# Mutating a helical minibinder against a ParB/Sulfiredoxin domain

This site posed a problem of mixed chemistry. Exposed aliphatic and aromatic side chains lay among charged groups and loop backbone, so a binder had to cover nonpolar surface without stranding polar atoms. The target was a ParB/Sulfiredoxin domain-containing protein from Candidatus Poseidoniales, and the binder was a 64-residue minibinder with two helices.

Target sequence: MGIDAYMMSNLPPINNSELFSNGDMEWSLINIDILLPHEETIPTRLQEMREKLVKQGFFHKPILIDKTTKTILDGHHKYRASIELNLNLIPVIEVEYLNNDNIKLELWPWSDFSNVTKQDVLLWAQSHRLYPPKTTRHTVDFLIPRIRIPLADLANSITI

Starting binder: MEEDEFKAILKYYLELLREFEASGGSYREFAKAWREFVRENSSKVDRYIEAAERRQRRRRRRRQ

Computed backbone of the complex, before any changes:
């Protein structure tokens, strides 16, 4: 665990005292303000996602983020919808993104990009730069748990 | 060339986050401070982004 172990030892605890397990993968609630996107959303898909969340009243699937940088790897539409709904927390699965064969980064074939690395994704996010929609696709070789978290619980923290 | 500049940026990001949490700051304030840092260093950041973007772009289009 080279880099990840070092980062964990040097990073103060972020409100992660509550780890939850639903099947094979642990997920947690994280303050949405710490998350960094790397890709633009599609306006119509964003609207559909927001309406779906409101109609269902529950968050059913955590988004995928890099543990070290809090970069969003998958779930940009859910993230943006959550901001528009004024949620303070969002369910996430944190992965060690760099040097992790369980997380695959692929590029859509008709995008303007042909050589994007995992480091590039993180650089974009930290620099507040966004790739166009449908540039990257992240796949994992593990099951993403189905969850059922009321939106009220995600809005239920003190905002400063 | 600029071998570990990403790691340097990442390390600085984590040091700022650690500092902010120790001082009792909010994540919203941290996010604002980081955005300001990127803005204040925009020429260096833009240089890294531009270099990476050149490597990433498909070479299917003819130059103007």
């Amino acid at each position: 665990m080279g880099i990840d172990a070092y980062m964990m030892s040097n990073l103060p605890p972020i409100n992660n005292s509550e780890l939850f397990s639903n099947g094979d993968m642990e997920w947690s609630l994280i303050n949405i303000d710490i998350l960094l996107p790397h890709e633009e959303t599609i306006p119509t898909r964003l609207q559909e996602m927001r309406e779906k969340l409101v109609k269902q009243g529950f968050f059913h699937k955590p988004i995928l983020i890099d543990k070290t940088t809090k970069t969003i790897l998958d779930g940009h539409h859910k993230y943006r919808a959550s901001i528009e709904l004024n949620l303070n927390l969002i369910p996430v699965i944190e992965v060690e993104y760099l040097n992790n064969d369980n997380i695959k980064l692929e590029l859509w074939p008709w995008s303007d990009f042909s050589n994007v690395t995992k480091q590039d994704v993180l650089l974009w996010a930290q620099s507040h730069r966004l790739y166009p929609p449908k540039t990257t696709r992240h796949t994992v070789d593990f099951l993403i748990p189905r969850i059922r978290i009321p939106l009220a619980d995600l809005a239920n923290s003190i905002t400063i | 060339m600029e071998e570990d500049e990403f790691k340097a940026i990442l390390k600085y990001y984590l040091e700022l986050l650690r500092e902010f949490e120790a001082s009792g700051g909010s994540y919203r304030e941290f996010a604002k401070a980081w955005r300001e840092f990127v803005r204040e260093n925009s020429s260096k950041v833009d240089r890294y982004i531009e270099a990476a973007e050149r490597r990433q772009r498909r070479r299917r289009r003819r130059r103007q």

Every structure and binding verdict here came from computation rather than experiment. Each candidate was made from, and compared with, the best design so far, called the parent sequence. All mutations were in the binder.

## Candidate 1: p.Leu10Gly + p.Leu14Met + p.Leu17Arg

In helix 1, Leu10 grazed target Thr69 and Gln126, Leu14 rested on target Thr68, and Leu17 met target Ile34. Binding-wise, the variant was predicted to be severely impaired. No reliable pose emerged, perhaps because glycine destabilized the helix or arginine brought charge to a nonpolar contact.

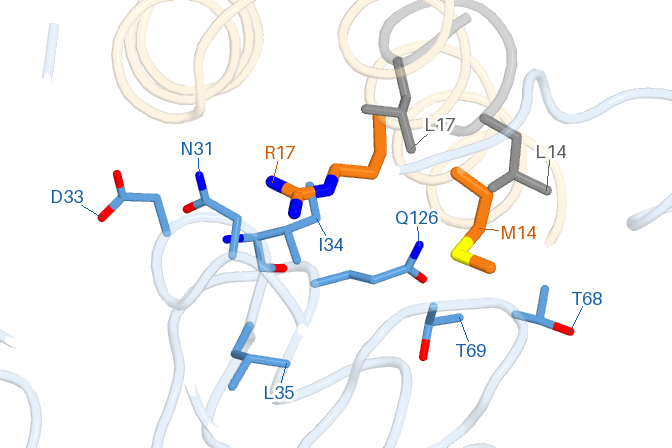
p.Leu17Arg and p.Leu14Met overlaid on the parent pose near target Ile34 and Thr68, with old side chains gray, new ones orange and target residues blue. Only one of the repeated predictions is pictured each time, with dashes for its possible hydrogen bonds; the discussion ignores those that don't recur across predictions.

## Candidate 2: p.Leu14Met + p.Arg28Pro + p.Arg55Gln

Leu14 touched target Thr68, while Arg28 and Arg55 in helix 2 formed salt bridges with target Asp33 and Asp120. In this variant, the modelled interaction was greatly weakened. The binder could not be placed confidently. Removing both charges and putting proline in a helix were plausible causes.

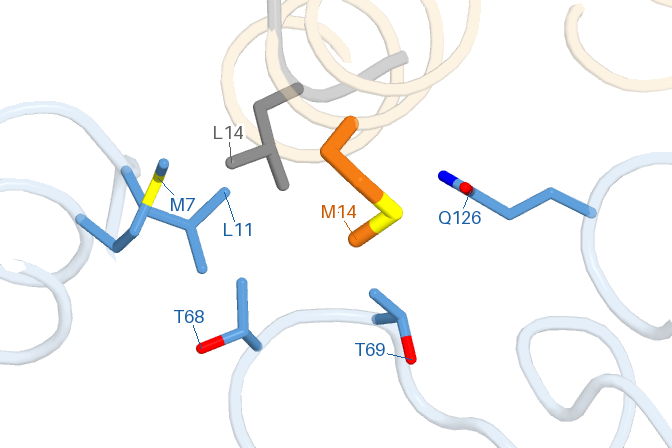
p.Leu14Met overlaid on the parent pose near target Thr68 and Thr69.

## Candidate 3: p.Glu21Gln

Glu21, in helix 1, had no persistent target contact. The computed verdict on p.Glu21Gln: probable impairment. Gln21 brushed target Pro12 and the pose shifted, but the contacts did not explain the loss.

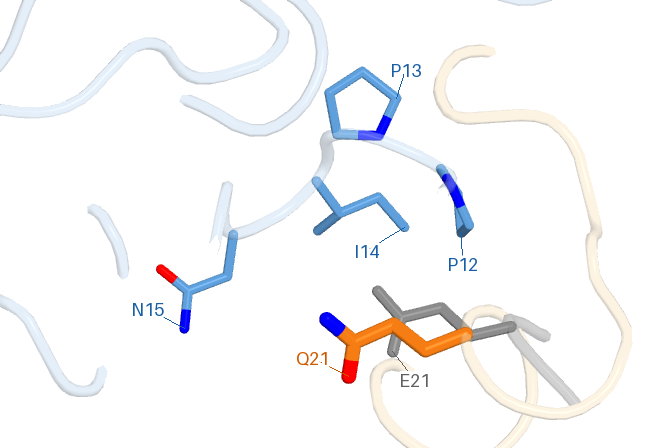
p.Glu21Gln near target Pro12 and Pro13.

## Candidate 4: p.Trp34Leu

Trp34, in helix 2, hydrogen-bonded to the backbone of target Gln126 and lay against target His128. Introduced into this binder, p.Trp34Leu was a major setback for predicted binding. No dependable pose remained, probably because leucine lacks the indole's hydrogen-bond donor and broad face.

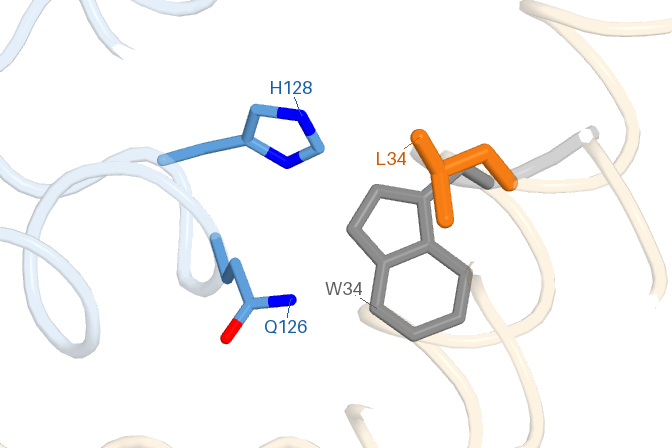
p.Trp34Leu overlaid on the parent pose near target Gln126 and His128.

## Candidate 5: p.Phe6Ala + p.Tyr13Met + p.Arg28Tyr

In helix 1, Phe6 covered target Gln119, Leu122 and Leu123, and Tyr13 met target Leu36 and Thr69. Arg28 paired with target Asp33. Carrying these mutations, the binder was expected to attach far less firmly. Its placement was uncertain, and the loss of the arginine's charge could not be separated from the two aromatic replacements.

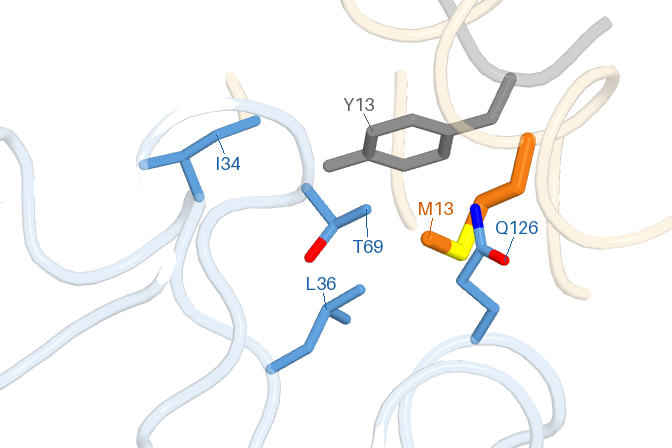
p.Tyr13Met overlaid on the parent pose near target Leu36 and Thr69.

## Candidate 6: p.Val38Lys + p.Gln56Asp + p.Arg58Tyr

In helix 2, Val38 touched target Ser127 and His128, and Gln56 hydrogen-bonded to target Asp120 and Tyr131. Arg58, in the following loop, held the backbone of target Ser111 through Phe113. The variant's modelled grip loosened sharply, leaving no credible pose. Repulsion between the new aspartate and target Asp120 may have contributed.

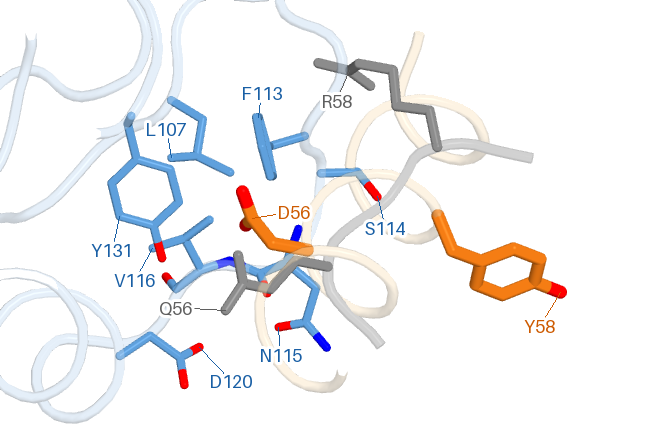
p.Gln56Asp and p.Arg58Tyr overlaid on the parent pose near target Phe113, Asp120 and Tyr131.

## Candidate 7: p.Phe6Met

Only the ring covering target Gln119, Leu122 and Leu123 was replaced. Predicted binding was severely impaired. Flexible methionine may have fitted this patch poorly, although without a reliable pose the cause stayed unclear.

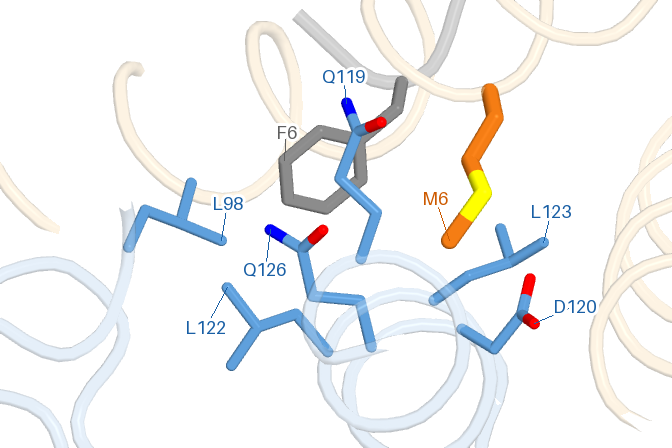
p.Phe6Met overlaid on the parent pose near target Gln119, Leu122 and Leu123.

## Candidate 8: p.Ile49Val

Ile49, in helix 2, sat against target Leu123, Trp124, Ser127 and Arg129. In this variant, the computed interaction was strengthened, and it became the parent sequence. Val49 kept those partners except Ser127, the pose shifted, and binder Leu17 left target Ile34. The shorter side chain may have let the helix settle better.

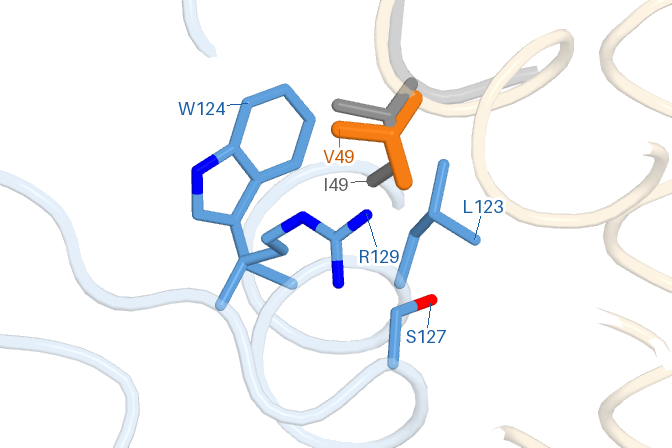
p.Ile49Val near target Leu123, Trp124 and Arg129.

## Candidate 9: p.Phe6Lys + p.Val45Ser + p.Ala52Val

Phe6 lay on the target's Leu122 and Leu123 patch, while Val45 and Ala52 in helix 2 touched target Ser127 and Trp124, respectively. The prediction for this set: probable impairment, and a large one. No trustworthy pose appeared. Charge beside the leucines or crowding at the tryptophan could have been responsible.

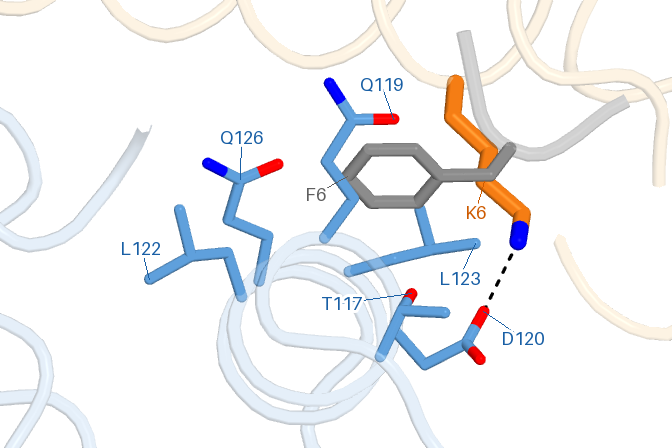
p.Phe6Lys near target Gln119, Leu122 and Leu123.

## Candidate 10: p.Phe6Trp + p.Tyr13Gly + p.Arg28Leu

Phe6 occupied the same patch, Tyr13 now hydrogen-bonded to the backbone of target Thr69, and Arg28 paired with target Asp33. Together, these mutations were a major setback for modelled binding. The binder found no clear placement, possibly through added bulk, a floppier helix or the missing salt bridge.

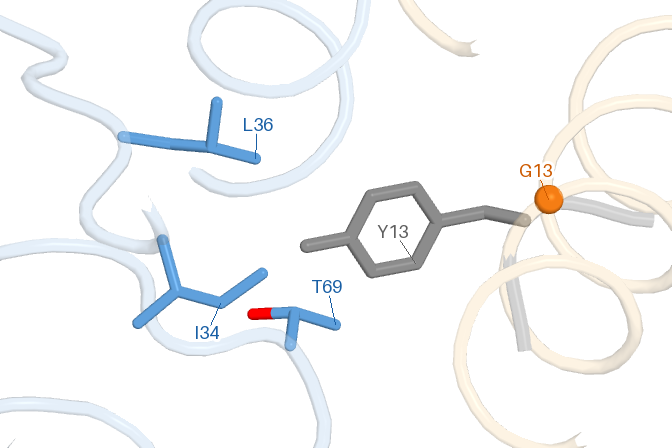
p.Tyr13Gly overlaid on the parent pose near target Leu36 and Thr69.

## Candidate 11: p.Phe6Tyr + p.Val45Gln + p.Tyr48Met

Phe6 covered the target's leucine patch, Val45 met target Ser127, and Tyr48 in helix 2 skimmed target Leu123. With these mutations, the binder was predicted to attach much less firmly. No pose was convincing, and new polar groups at packed positions were one possible reason.

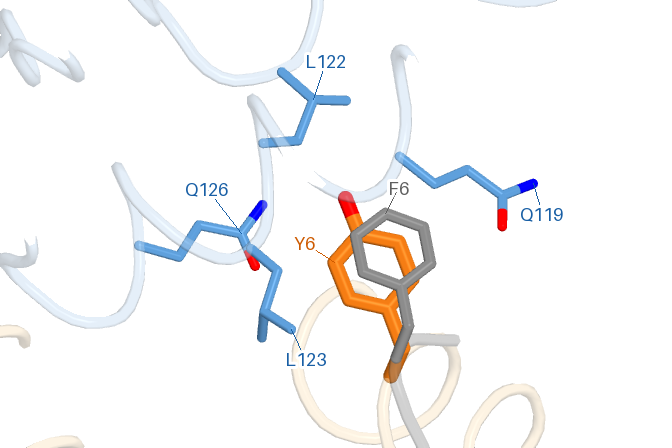
p.Phe6Tyr overlaid on the parent pose near target Leu122 and Leu123.

## Candidate 12: p.Lys7Val + p.Leu10His + p.Glu21Gln

In helix 1, Lys7 and Glu21 lacked stable target contacts, and Leu10 only grazed target Thr69 and Gln126. The predicted grip tightened, and all three mutations entered the parent sequence. His10 packed against and hydrogen-bonded to target Gln126, Val7 and Gln21 made no lasting contact, and Arg55 lost its bond to the backbone of target Asn115. Histidine's polar ring was a plausible source of the gain, but was never tested alone.

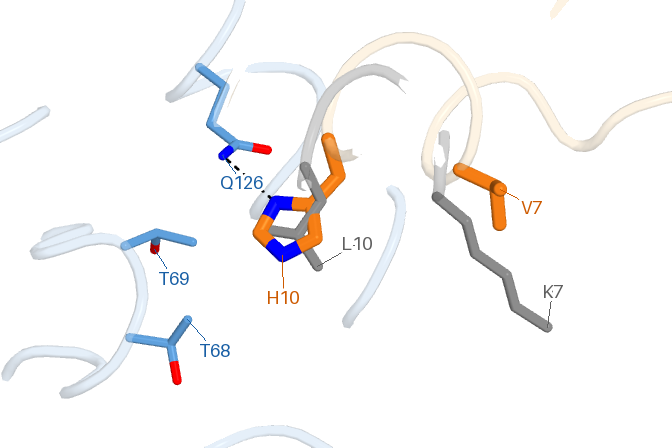
p.Leu10His and p.Lys7Val with target Thr69 and Gln126.

## Candidate 13: p.Val38Ala + p.Val49Ile + p.Ala52Leu

Val38 touched target Ser127 and His128, while Val49 and Ala52 shared target Trp124. In binding terms, the variant was computed to be heavily impaired. Ala38 lost contact, whereas Ile49 and Leu52 stayed on the tryptophan. The pose shifted, and binder Phe6 left target Leu98, Gln119 and Leu122. Extra bulk over the tryptophan may have levered the binder aside.

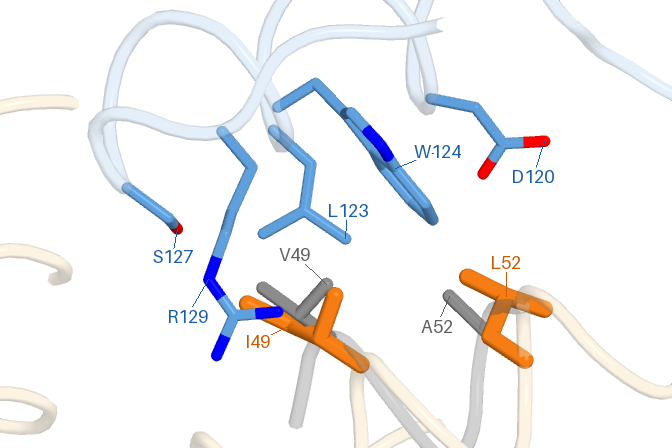
p.Val49Ile and p.Ala52Leu near target Trp124 and Arg129.

## Candidate 14: p.Glu5Pro + p.Tyr13Phe + p.Arg58Gly

Glu5, in helix 1, brushed target Leu123. Tyr13 bonded to the backbone of target Thr69, and Arg58 held the target loop around Phe113. The predicted interaction was greatly weakened, with no reliable pose. A helical proline and the loss of the arginine side chain were both reasonable suspects.

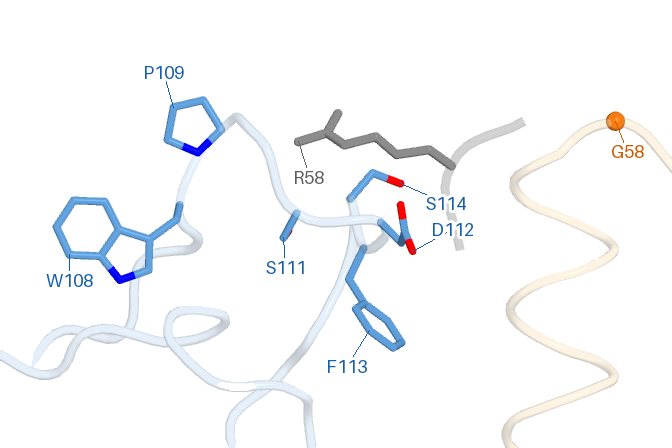
p.Arg58Gly overlaid on the parent pose near target Ser111, Asp112 and Phe113.

## Candidate 15: p.Phe6Ala

Phe6 now contacted target Leu98, Gln119, Leu122 and Leu123. The computed verdict on p.Phe6Ala: a probable wash, so the parent sequence stayed. Ala6 retained target Gln119 and Leu123, Val7 reached target Gln119, and His10 stopped packing against target Gln126. The ring appeared dispensable in this background, perhaps because the neighboring valine compensated.

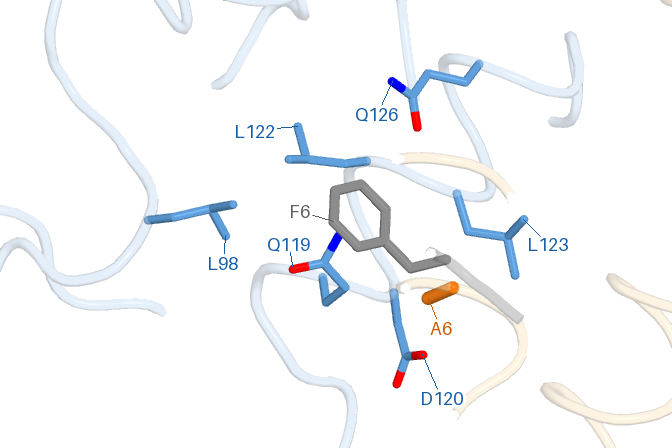
p.Phe6Ala near target Leu98, Gln119 and Leu123.

## Candidate 16: p.Phe6Ala + p.Ile9Leu + p.Tyr13Phe

In helix 1, Phe6 covered the same patch, Ile9 touched target Leu123, and Tyr13 bonded to the backbone of target Thr69. Introduced together, these mutations improved predicted binding and were kept. Ala6 and Leu9 met target Leu123, and Phe13 lay on target Thr69 and Gln126 without the hydrogen bond. Binder Val7 and His10 gained packing on target Gln119, His10 lost its packing on target Gln126, and binder Tyr27 gained a bond to the backbone of target Thr68. Since p.Phe6Ala alone was neutral, the gain probably required at least one of the other mutations.

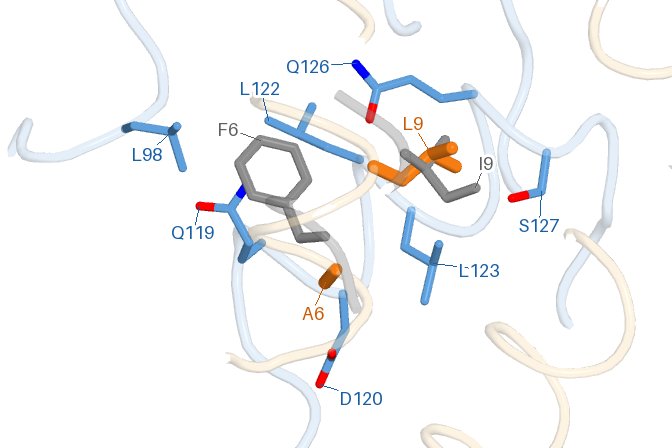
p.Phe6Ala and p.Ile9Leu near target Gln119 and Leu123.

## The resulting design

Candidate 16 was the best overall, with predicted binding far better than at the start. It carried p.Phe6Ala + p.Lys7Val + p.Ile9Leu + p.Leu10His + p.Tyr13Phe + p.Glu21Gln + p.Ile49Val.

Final binder: MEEDEAVALHKYFLELLREFQASGGSYREFAKAWREFVRENSSKVDRYVEAAERRQRRRRRRRQ

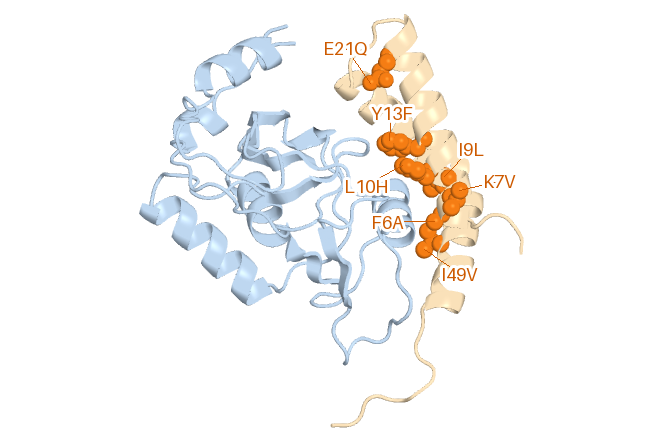
The final complex, with the target pale blue, the binder pale orange and side chains that differ from the start as orange spheres.

## What this target wanted from a binder

The predictions favored compact nonpolar side chains at binder positions 49 and 52 over target Trp124, and tryptophan at 34 to bond with the backbone of target Gln126. Single mutations supported the choices at 34 and 49. On helix 1, the favored combination put Ala6, Val7 and Leu9 around target Gln119 and Leu123, with hydrogen-bonding His10 and aromatic Phe13 at target Gln126.

The favored designs also kept binder Arg28, Arg55 and Arg57 opposite target aspartates, Asp46 opposite target Arg129, valines at 38 and 45, and Gln56 and Arg58 along the target loop around Phe113, although none was tested singly. The predictions argued against leucine at binder position 34 and methionine at 6. Less directly, they argued against proline or glycine in the helices, lost salt bridges, an acid at 56, and extra bulk over target Trp124.